Binding the helix and strands of NADH dehydrogenase [ubiquinone] 1 alpha subcomplex subunit 2

The binder covers a surface where a helix lies beside beta strands, mixing nonpolar and charged side chains. This surface belongs to the target, NADH dehydrogenase [ubiquinone] 1 alpha subcomplex subunit 2. All structures and binding effects here are model predictions, not experimental findings.

Target sequence: MAAAAASRGVGAKLGLREIRIHLCQRSPGSQGVRDFIEKRYVELKKANPDLPILIRECSDVQPKLWARYAFGQETNVPLNNFSADQVTRALENVLSGKA

Starting minibinder, 81 residues: GEEEHEAELMTPTIKRLLQFIAEEGKEEGMKEWYKQLIREVAERSLKDVVEADPELSEEEIAEMKEIVERRVQEYQALIDQ

Backbone model:
């Protein structure tokens, strides 16, 4: 009983189910996200072939990284004015369970 | 119309990504993996658009599925050039 609960709490990354990346088509604040998608998306999919990675590009949206986990849990990371490297680090944090 | 739906499904970022996937698939081995990735990216774009707009009719969704299928085939054909 107590031992089972303790052992199941070890994984900070509780079954990441989906990543959603929101960005604006034209704004400078989303340029790093646009660059990241063009340059890093394929590499990311090769490393995580079973993880859905959704891209939502709209005209008036703040760029954000959304992570959905088991049991309906979600987190988000604002990406306003991030460079592509900063976006990469944000995604690596989510994938490693540090988000 | 169809032009509006295509613009929602095939944003500039999505088109650049699909082109990159096709060009990499043309140069690299494992062509079927890249063809499947093209389909996954395009079909995920459709899912996102449909989820964002609950007012879409079944007929509009069917049109959007046809647009996606046509574009997928076009990008996949680039891999075989």
């Amino acid at each position: 009983m107590a031992a089972a609960a303790a052992s199941r709490g070890v994984g900070a990354k509780l079954g990441l189910r989906e990543i959603r990346i929101h960005l604006c088509q034209r704004s400078p604040g989303s340029q790093g996200v646009r660059d990241f998608i063009e340059k890093r998306y394929v590499e990311l999919k090769k490393a995580n072939p079973d993880l859905p990675i959704l891209i939502r590009e709209c005209s008036d949206v703040q760029p954000k990284l959304w992570a959905r986990y088991a049991f309906g849990q979600e987190t988000n990371v604002p990406l306003n004015n991030f460079s592509a490297d900063q976006v990469t680090r944000a995604l690596e944090n989510v994938l490693s369970g540090k988000a | 119309g169809e032009e509006e739906h295509e613009a929602e499904l095939m944003t500039p970022t999505i088109k650049r990504l699909l082109q990159f996937i096709a060009e990499e698939g043309k140069e690299e081995g494992m062509k079927e993996w890249y063809k499947q990735l093209i389909r996954e990216v395009a079909e995920r774009s459709l899912k996102d658009v449909v989820e964002a707009d609950p007012e879409l009719s079944e007929e509009e969704i069917a049109e959007m599925k046809e647009i996606v299928e046509r574009r997928v085939q076009e990008y996949q054909a680039l891999i075989d050039q």

The binder meets the target mainly through its second and third helices. Each variant is built on and compared with the reference, the best design so far.

Q: True or false: lysine in place of Phe20, with glutamine in place of Leu37, would boost affinity?

A: True, predicted affinity goes up, and this becomes the reference. Phe20 in the second helix and Leu37 in the third rest against target Val42 and Lys45, whereas their replacements only graze the target. These contacts do not explain the gain.

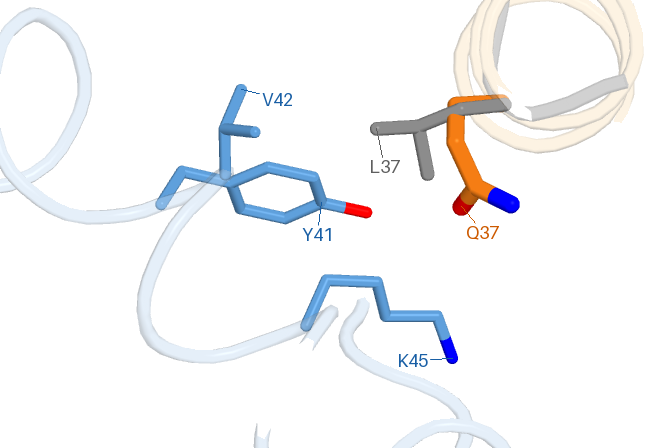
Glutamine (orange) in place of Leu37 (gray), with target Tyr41, Val42 and Lys45 (blue). Only one of the repeated predictions is pictured each time, with dashes for its possible hydrogen bonds; a bond that most other predictions lack is treated as absent in the text.

Q: Leucine in place of Thr13, with methionine in place of Asp48, would impair recognition. True?

A: Not true; modelled recognition improves, and both mutations are kept. In the second helix, Leu13 gives up hydrogen bonds to target Glu57 and leans on the target helix. In the third, Met48 trades a salt bridge with target Arg56 for added packing against target Leu54. One mutation could be masking a cost of the other.

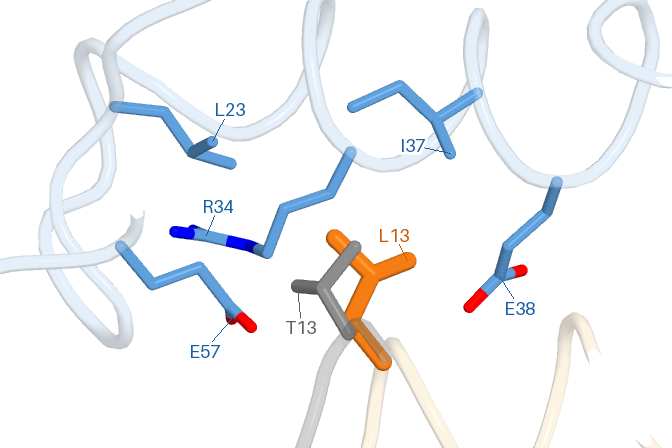
Leucine in place of Thr13, with target Arg34, Ile37, Glu38 and Glu57.

Q: Is lysine in place of Leu17 harmful or helpful?

A: Very harmful, the prediction suggests. Leu17, in the second helix, lies against target Tyr41, and with lysine no reliable bound arrangement emerges. Burying a charge on this nonpolar patch is probably costly.

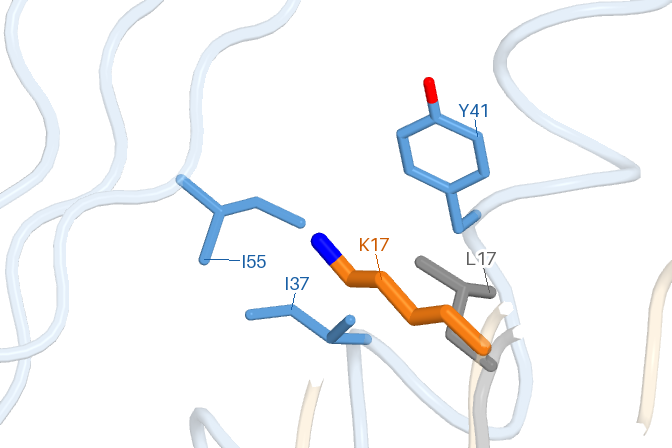
Lysine in place of Leu17, overlaid on the reference pose, with target Ile37, Tyr41 and Ile55.

Q: With proline in place of Leu17 and lysine in place of Glu51, would binding get stronger?

A: No, it is predicted to weaken greatly, and the binder's placement becomes uncertain. Proline probably disrupts the helix and its contact with target Tyr41. Glu51, in the third helix, has no steady partner in this reference, but its mutation may contribute too.

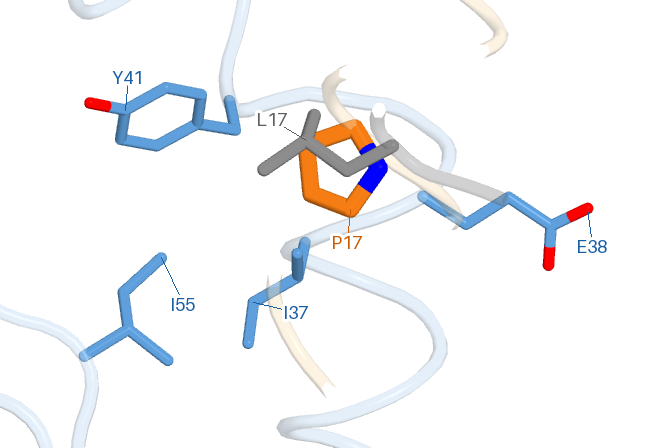
Proline in place of Leu17, with target Ile37, Tyr41 and Ile55.

Q: True or false: phenylalanine in place of Tyr34, with arginine in place of Gln37, would raise affinity?

A: False; computed affinity drops sharply. Phe34, in the third helix, lacks the hydroxyl that hydrogen bonds to target Lys46, while Arg37 brings positive charge beside target Lys45. Either could account for the loss.

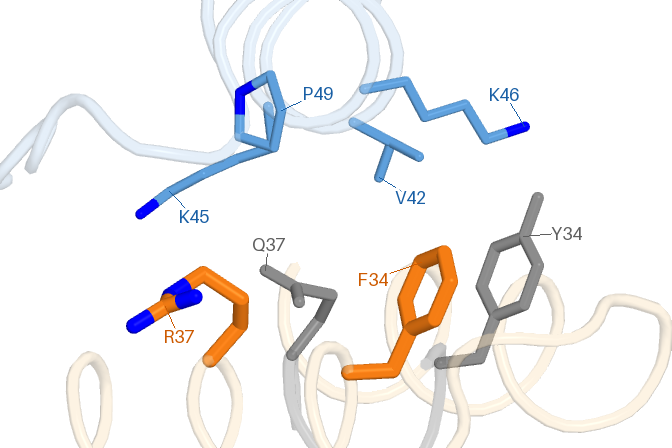
Phenylalanine and arginine in place of Tyr34 and Gln37, with target Lys45 and Lys46.

Q: Phenylalanine in place of Glu40 would impair recognition. True?

A: True, predicted recognition suffers. This third-helix position exchanges a salt bridge with target Lys45 for contact with target Leu54, and binder Trp33 and Tyr34 lose contacts as well. The new packing seems too little to repay those losses.

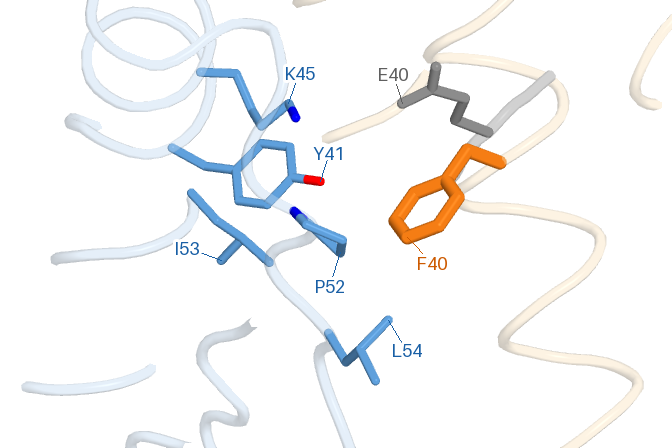
Phenylalanine in place of Glu40, with target Lys45 and Leu54.

Q: Is tyrosine in place of Leu13, with histidine in place of Arg16, harmful or helpful?

A: Very harmful in the model. Both original residues touch target Glu38 from the second helix, and the variant has no dependable pose. Tyrosine may be too bulky, or histidine a poorer partner for the acid.

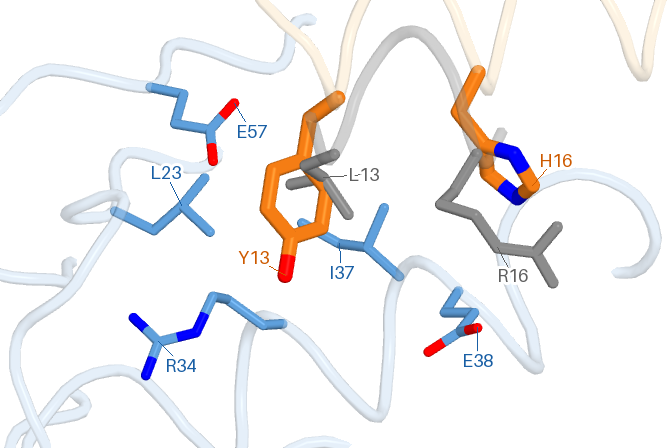
Tyrosine and histidine in place of Leu13 and Arg16, with target Ile37, Glu38 and Glu57.

Q: If the binder carried threonine in place of Leu13, would binding get stronger?

A: Yes, predicted binding gets much stronger, and this becomes the reference. Thr13 again hydrogen bonds to target Glu57 through backbone and side chain, and nestles against target Leu23 and Ile37. Binder Leu17 also regains target Ile37. With a hydroxyl and a methyl group, threonine seems to suit this partly polar site. Only Met48 now separates the design from the first variant, so methionine evidently supplies the gain in the second.

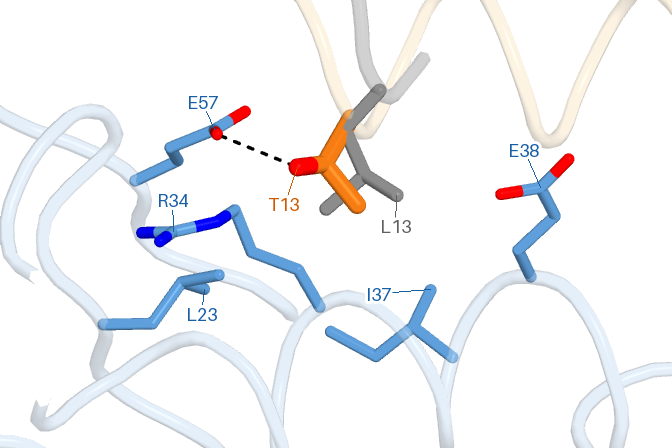
Threonine in place of Leu13, with target Leu23, Ile37 and Glu57.

Q: True or false: phenylalanine in place of Ser45, with glutamate in place of Met48, would boost affinity?

A: False; expected affinity falls steeply. Met48 spreads across target Arg20, His22, Leu54, Ile55 and Arg56, whereas glutamate keeps Leu54 and forms a salt bridge with Arg20. Nearby, Phe45 loses serine's faint contact with target Ile55. Reduced coverage of the strands is a plausible cause, though the mutations are not separated.

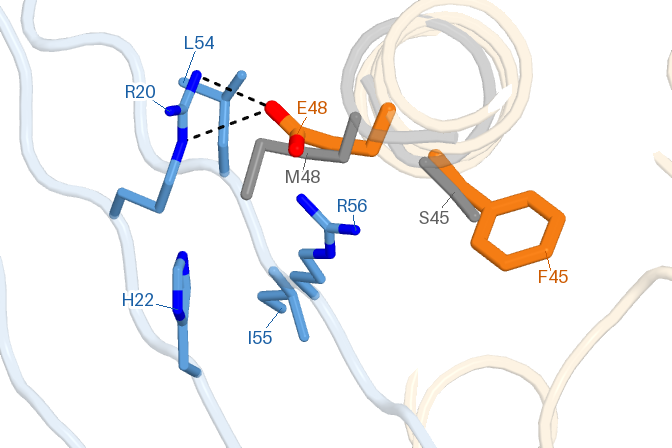
Phenylalanine and glutamate in place of Ser45 and Met48, with target Arg20, Leu54 and Ile55.

Q: Alanine in place of Pro12, with glutamine in place of Trp33, would impair recognition. True?

A: True, modelled recognition declines. Trp33 covers target Val42, Lys45 and Lys46, while glutamine scarcely reaches Lys46. In the second helix, Ala12 replaces packing against target Gln25 with a backbone hydrogen bond. Losing the broad ring may matter more, but neither mutation is tested alone.

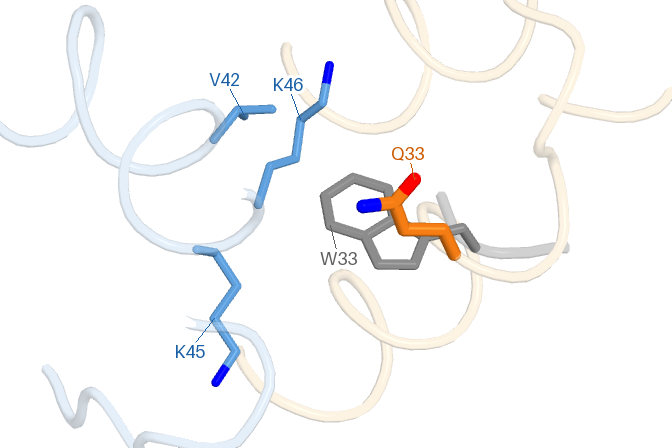
Glutamine in place of Trp33, with target Val42, Lys45 and Lys46.

Q: Is arginine in place of Thr11, with tryptophan in place of Gln37, harmful or helpful?

A: Strongly harmful, by prediction. In the loop before the second helix, Arg11 loses threonine's hydrogen bond to target Glu57. Trp37 gains contacts along the target helix, but binder Glu28 loses its salt bridge to target Lys46. Either site could be responsible.

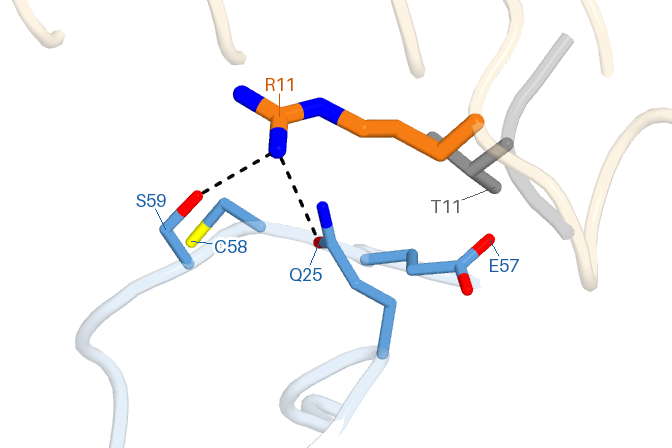
Arginine in place of Thr11, with target Gln25 and Glu57.

Q: With tyrosine in place of Leu17, would binding get stronger?

A: No, computed binding is far weaker. Leucine fits against target Ile37 and Tyr41, while the tyrosine variant cannot be placed reliably. Together with the lysine and proline results, this suggests a need for a medium-sized, nonpolar residue that favors a helix.

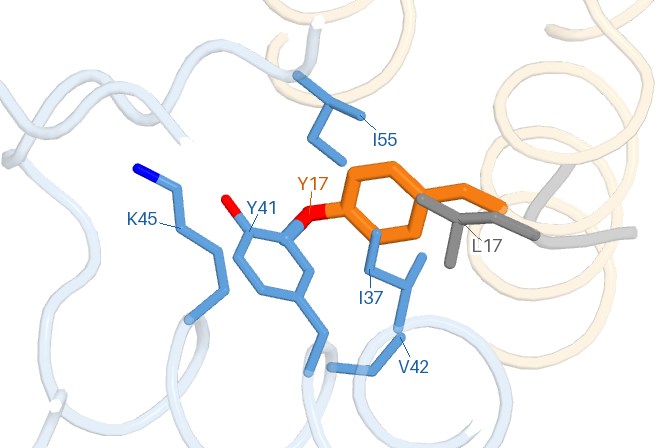
Tyrosine in place of Leu17, with target Ile37, Tyr41 and Ile55.

Q: True or false: tryptophan in place of Gln37, on its own, would raise affinity?

A: False; predicted affinity goes far down. Glutamine only brushes target Lys45, whereas tryptophan hydrogen bonds to target Tyr41 and presses against Val42, Lys45 and Lys46 on the same helix. However, binder Trp33 loses target Val42, and binder Glu28 again loses its salt bridge. The ring may displace its neighbors, so added contacts need not make a better interface.

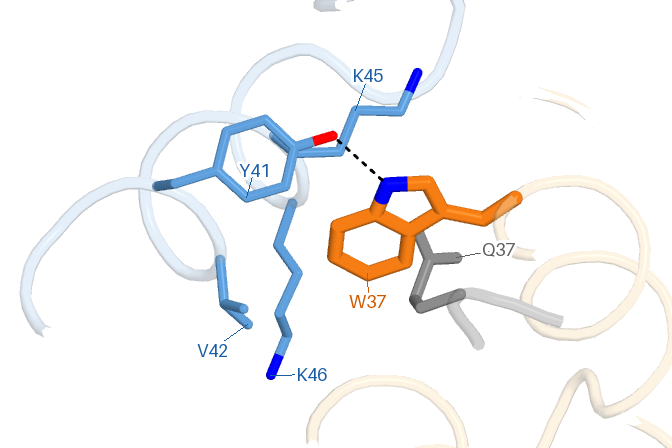
Tryptophan in place of Gln37, with target Tyr41, Val42, Lys45 and Lys46.

Q: Histidine in place of Glu28 would impair recognition. True?

A: Not true; modelled recognition stays about steady, and the reference keeps glutamate. This loop position loses its salt bridge to target Lys46 at little apparent cost, as is common for exposed ion pairs. Losing that bridge alone is therefore unlikely to explain the Trp37 result.

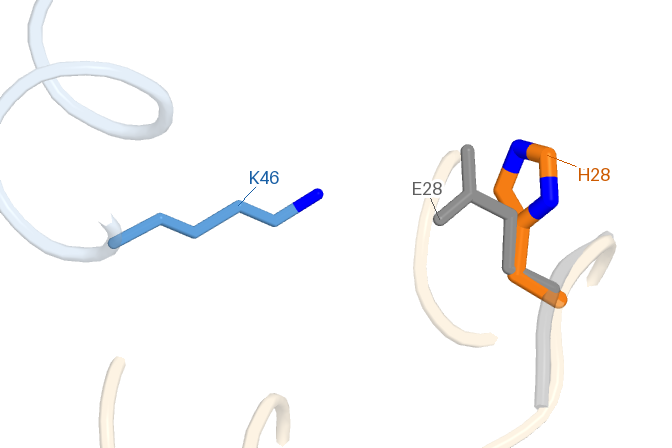
Histidine in place of Glu28, with target Lys46.

Q: Is glutamine in place of Thr13, with glutamate in place of Trp33, harmful or helpful?

A: Very harmful, according to the model, which finds no trustworthy pose. Glutamine may be too long to reproduce threonine's bonds to target Glu57, and glutamate has no ring to cover target Val42. Their shares of the loss are unknown.

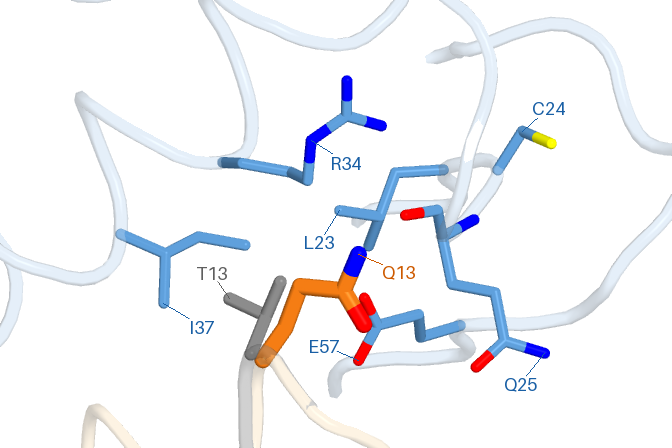
Glutamine in place of Thr13, overlaid on the reference pose, with target Leu23, Ile37 and Glu57.

Q: If the binder carried tyrosine in place of Arg44, would binding get stronger?

A: No, predicted binding stays about the same, and arginine remains. Both side chains reach target Pro52 and Leu54 from the third helix. That shared packing seems to matter more than removing a positive charge near target Lys45.

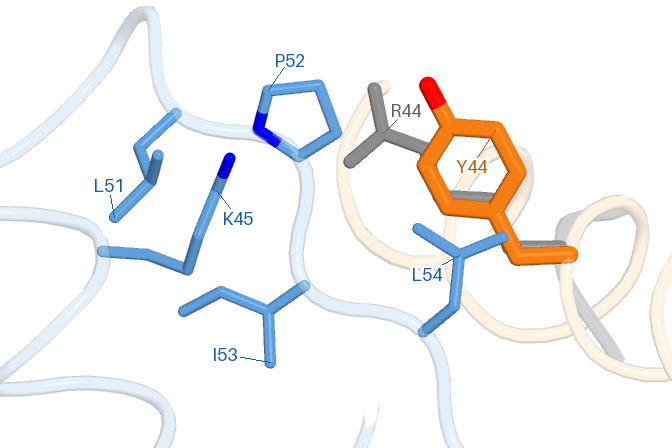
Tyrosine in place of Arg44, with target Lys45, Pro52 and Leu54.

Q: True or false: glutamate in place of Lys47, with serine in place of Met48, would boost affinity?

A: False; computed affinity goes down. Lys47, in the third helix, sits near target Arg20, but glutamate meets a like charge of its own in target Glu18. Serine only skims the strands that methionine covers. Both repulsion and lost packing may contribute.

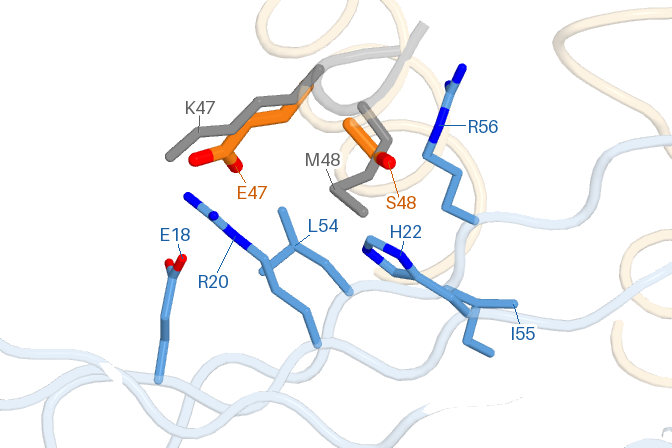
Glutamate and serine in place of Lys47 and Met48, with target Glu18, Arg20 and Leu54.

Q: Asparagine in place of Lys47, with aspartate in place of Met48, would impair recognition. True?

A: True, predicted recognition is severely impaired. Asn47 lets go of target Leu54, Asp48 touches only target Arg56, and binder Glu51 loses a salt bridge to target Arg20. Short polar side chains again appear to leave the strands poorly covered.

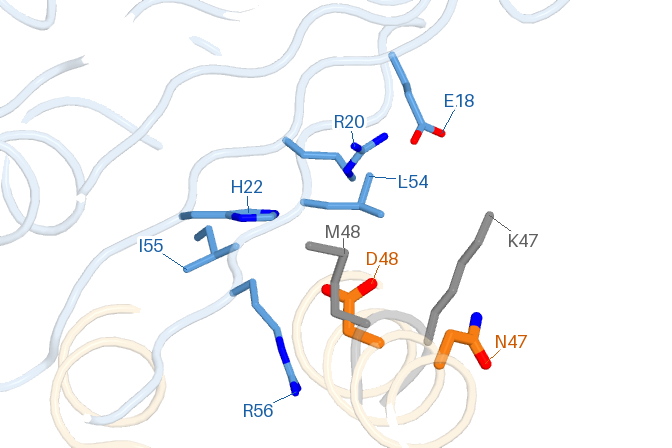
Asparagine and aspartate in place of Lys47 and Met48, with target Arg20, Leu54 and Arg56.

The best design overall is the eighth variant, which differs from the start by Lys20, Gln37 and Met48. It is predicted to bind far better, with a confidently modelled interface.

Final sequence: GEEEHEAELMTPTIKRLLQKIAEEGKEEGMKEWYKQQIREVAERSLKMVVEADPELSEEEIAEMKEIVERRVQEYQALIDQ

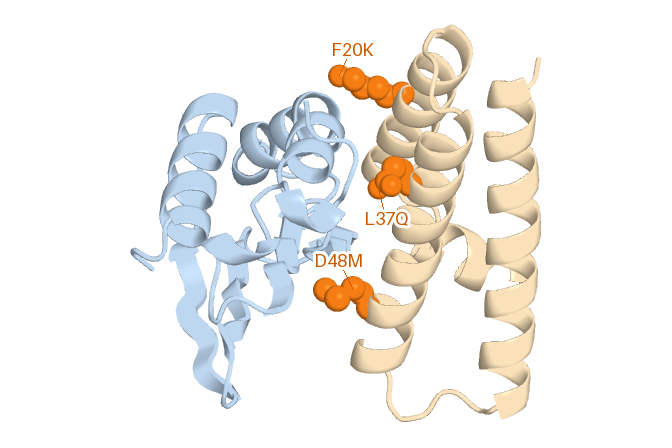
The final complex, with the target pale blue, the binder pale orange and the side chains that differ from the start as orange spheres.

The predictions favor a small hydrogen-bonding threonine at binder position 13, facing target Glu57, and leucine at 17 against target Ile37 and Tyr41. They also favor a long, flexible, nonpolar methionine at 48 across the strands, and glutamate at 40 opposite target Lys45. Paired mutations give less direct support for the binder's aromatic Trp33 and Tyr34 and polar Lys20 and Gln37, while positions 28 and 44 tolerate the replacements tried. The predictions argue against charge, proline or a large ring at 17, bulky side chains at 13 and 37, and short or acidic ones at 48.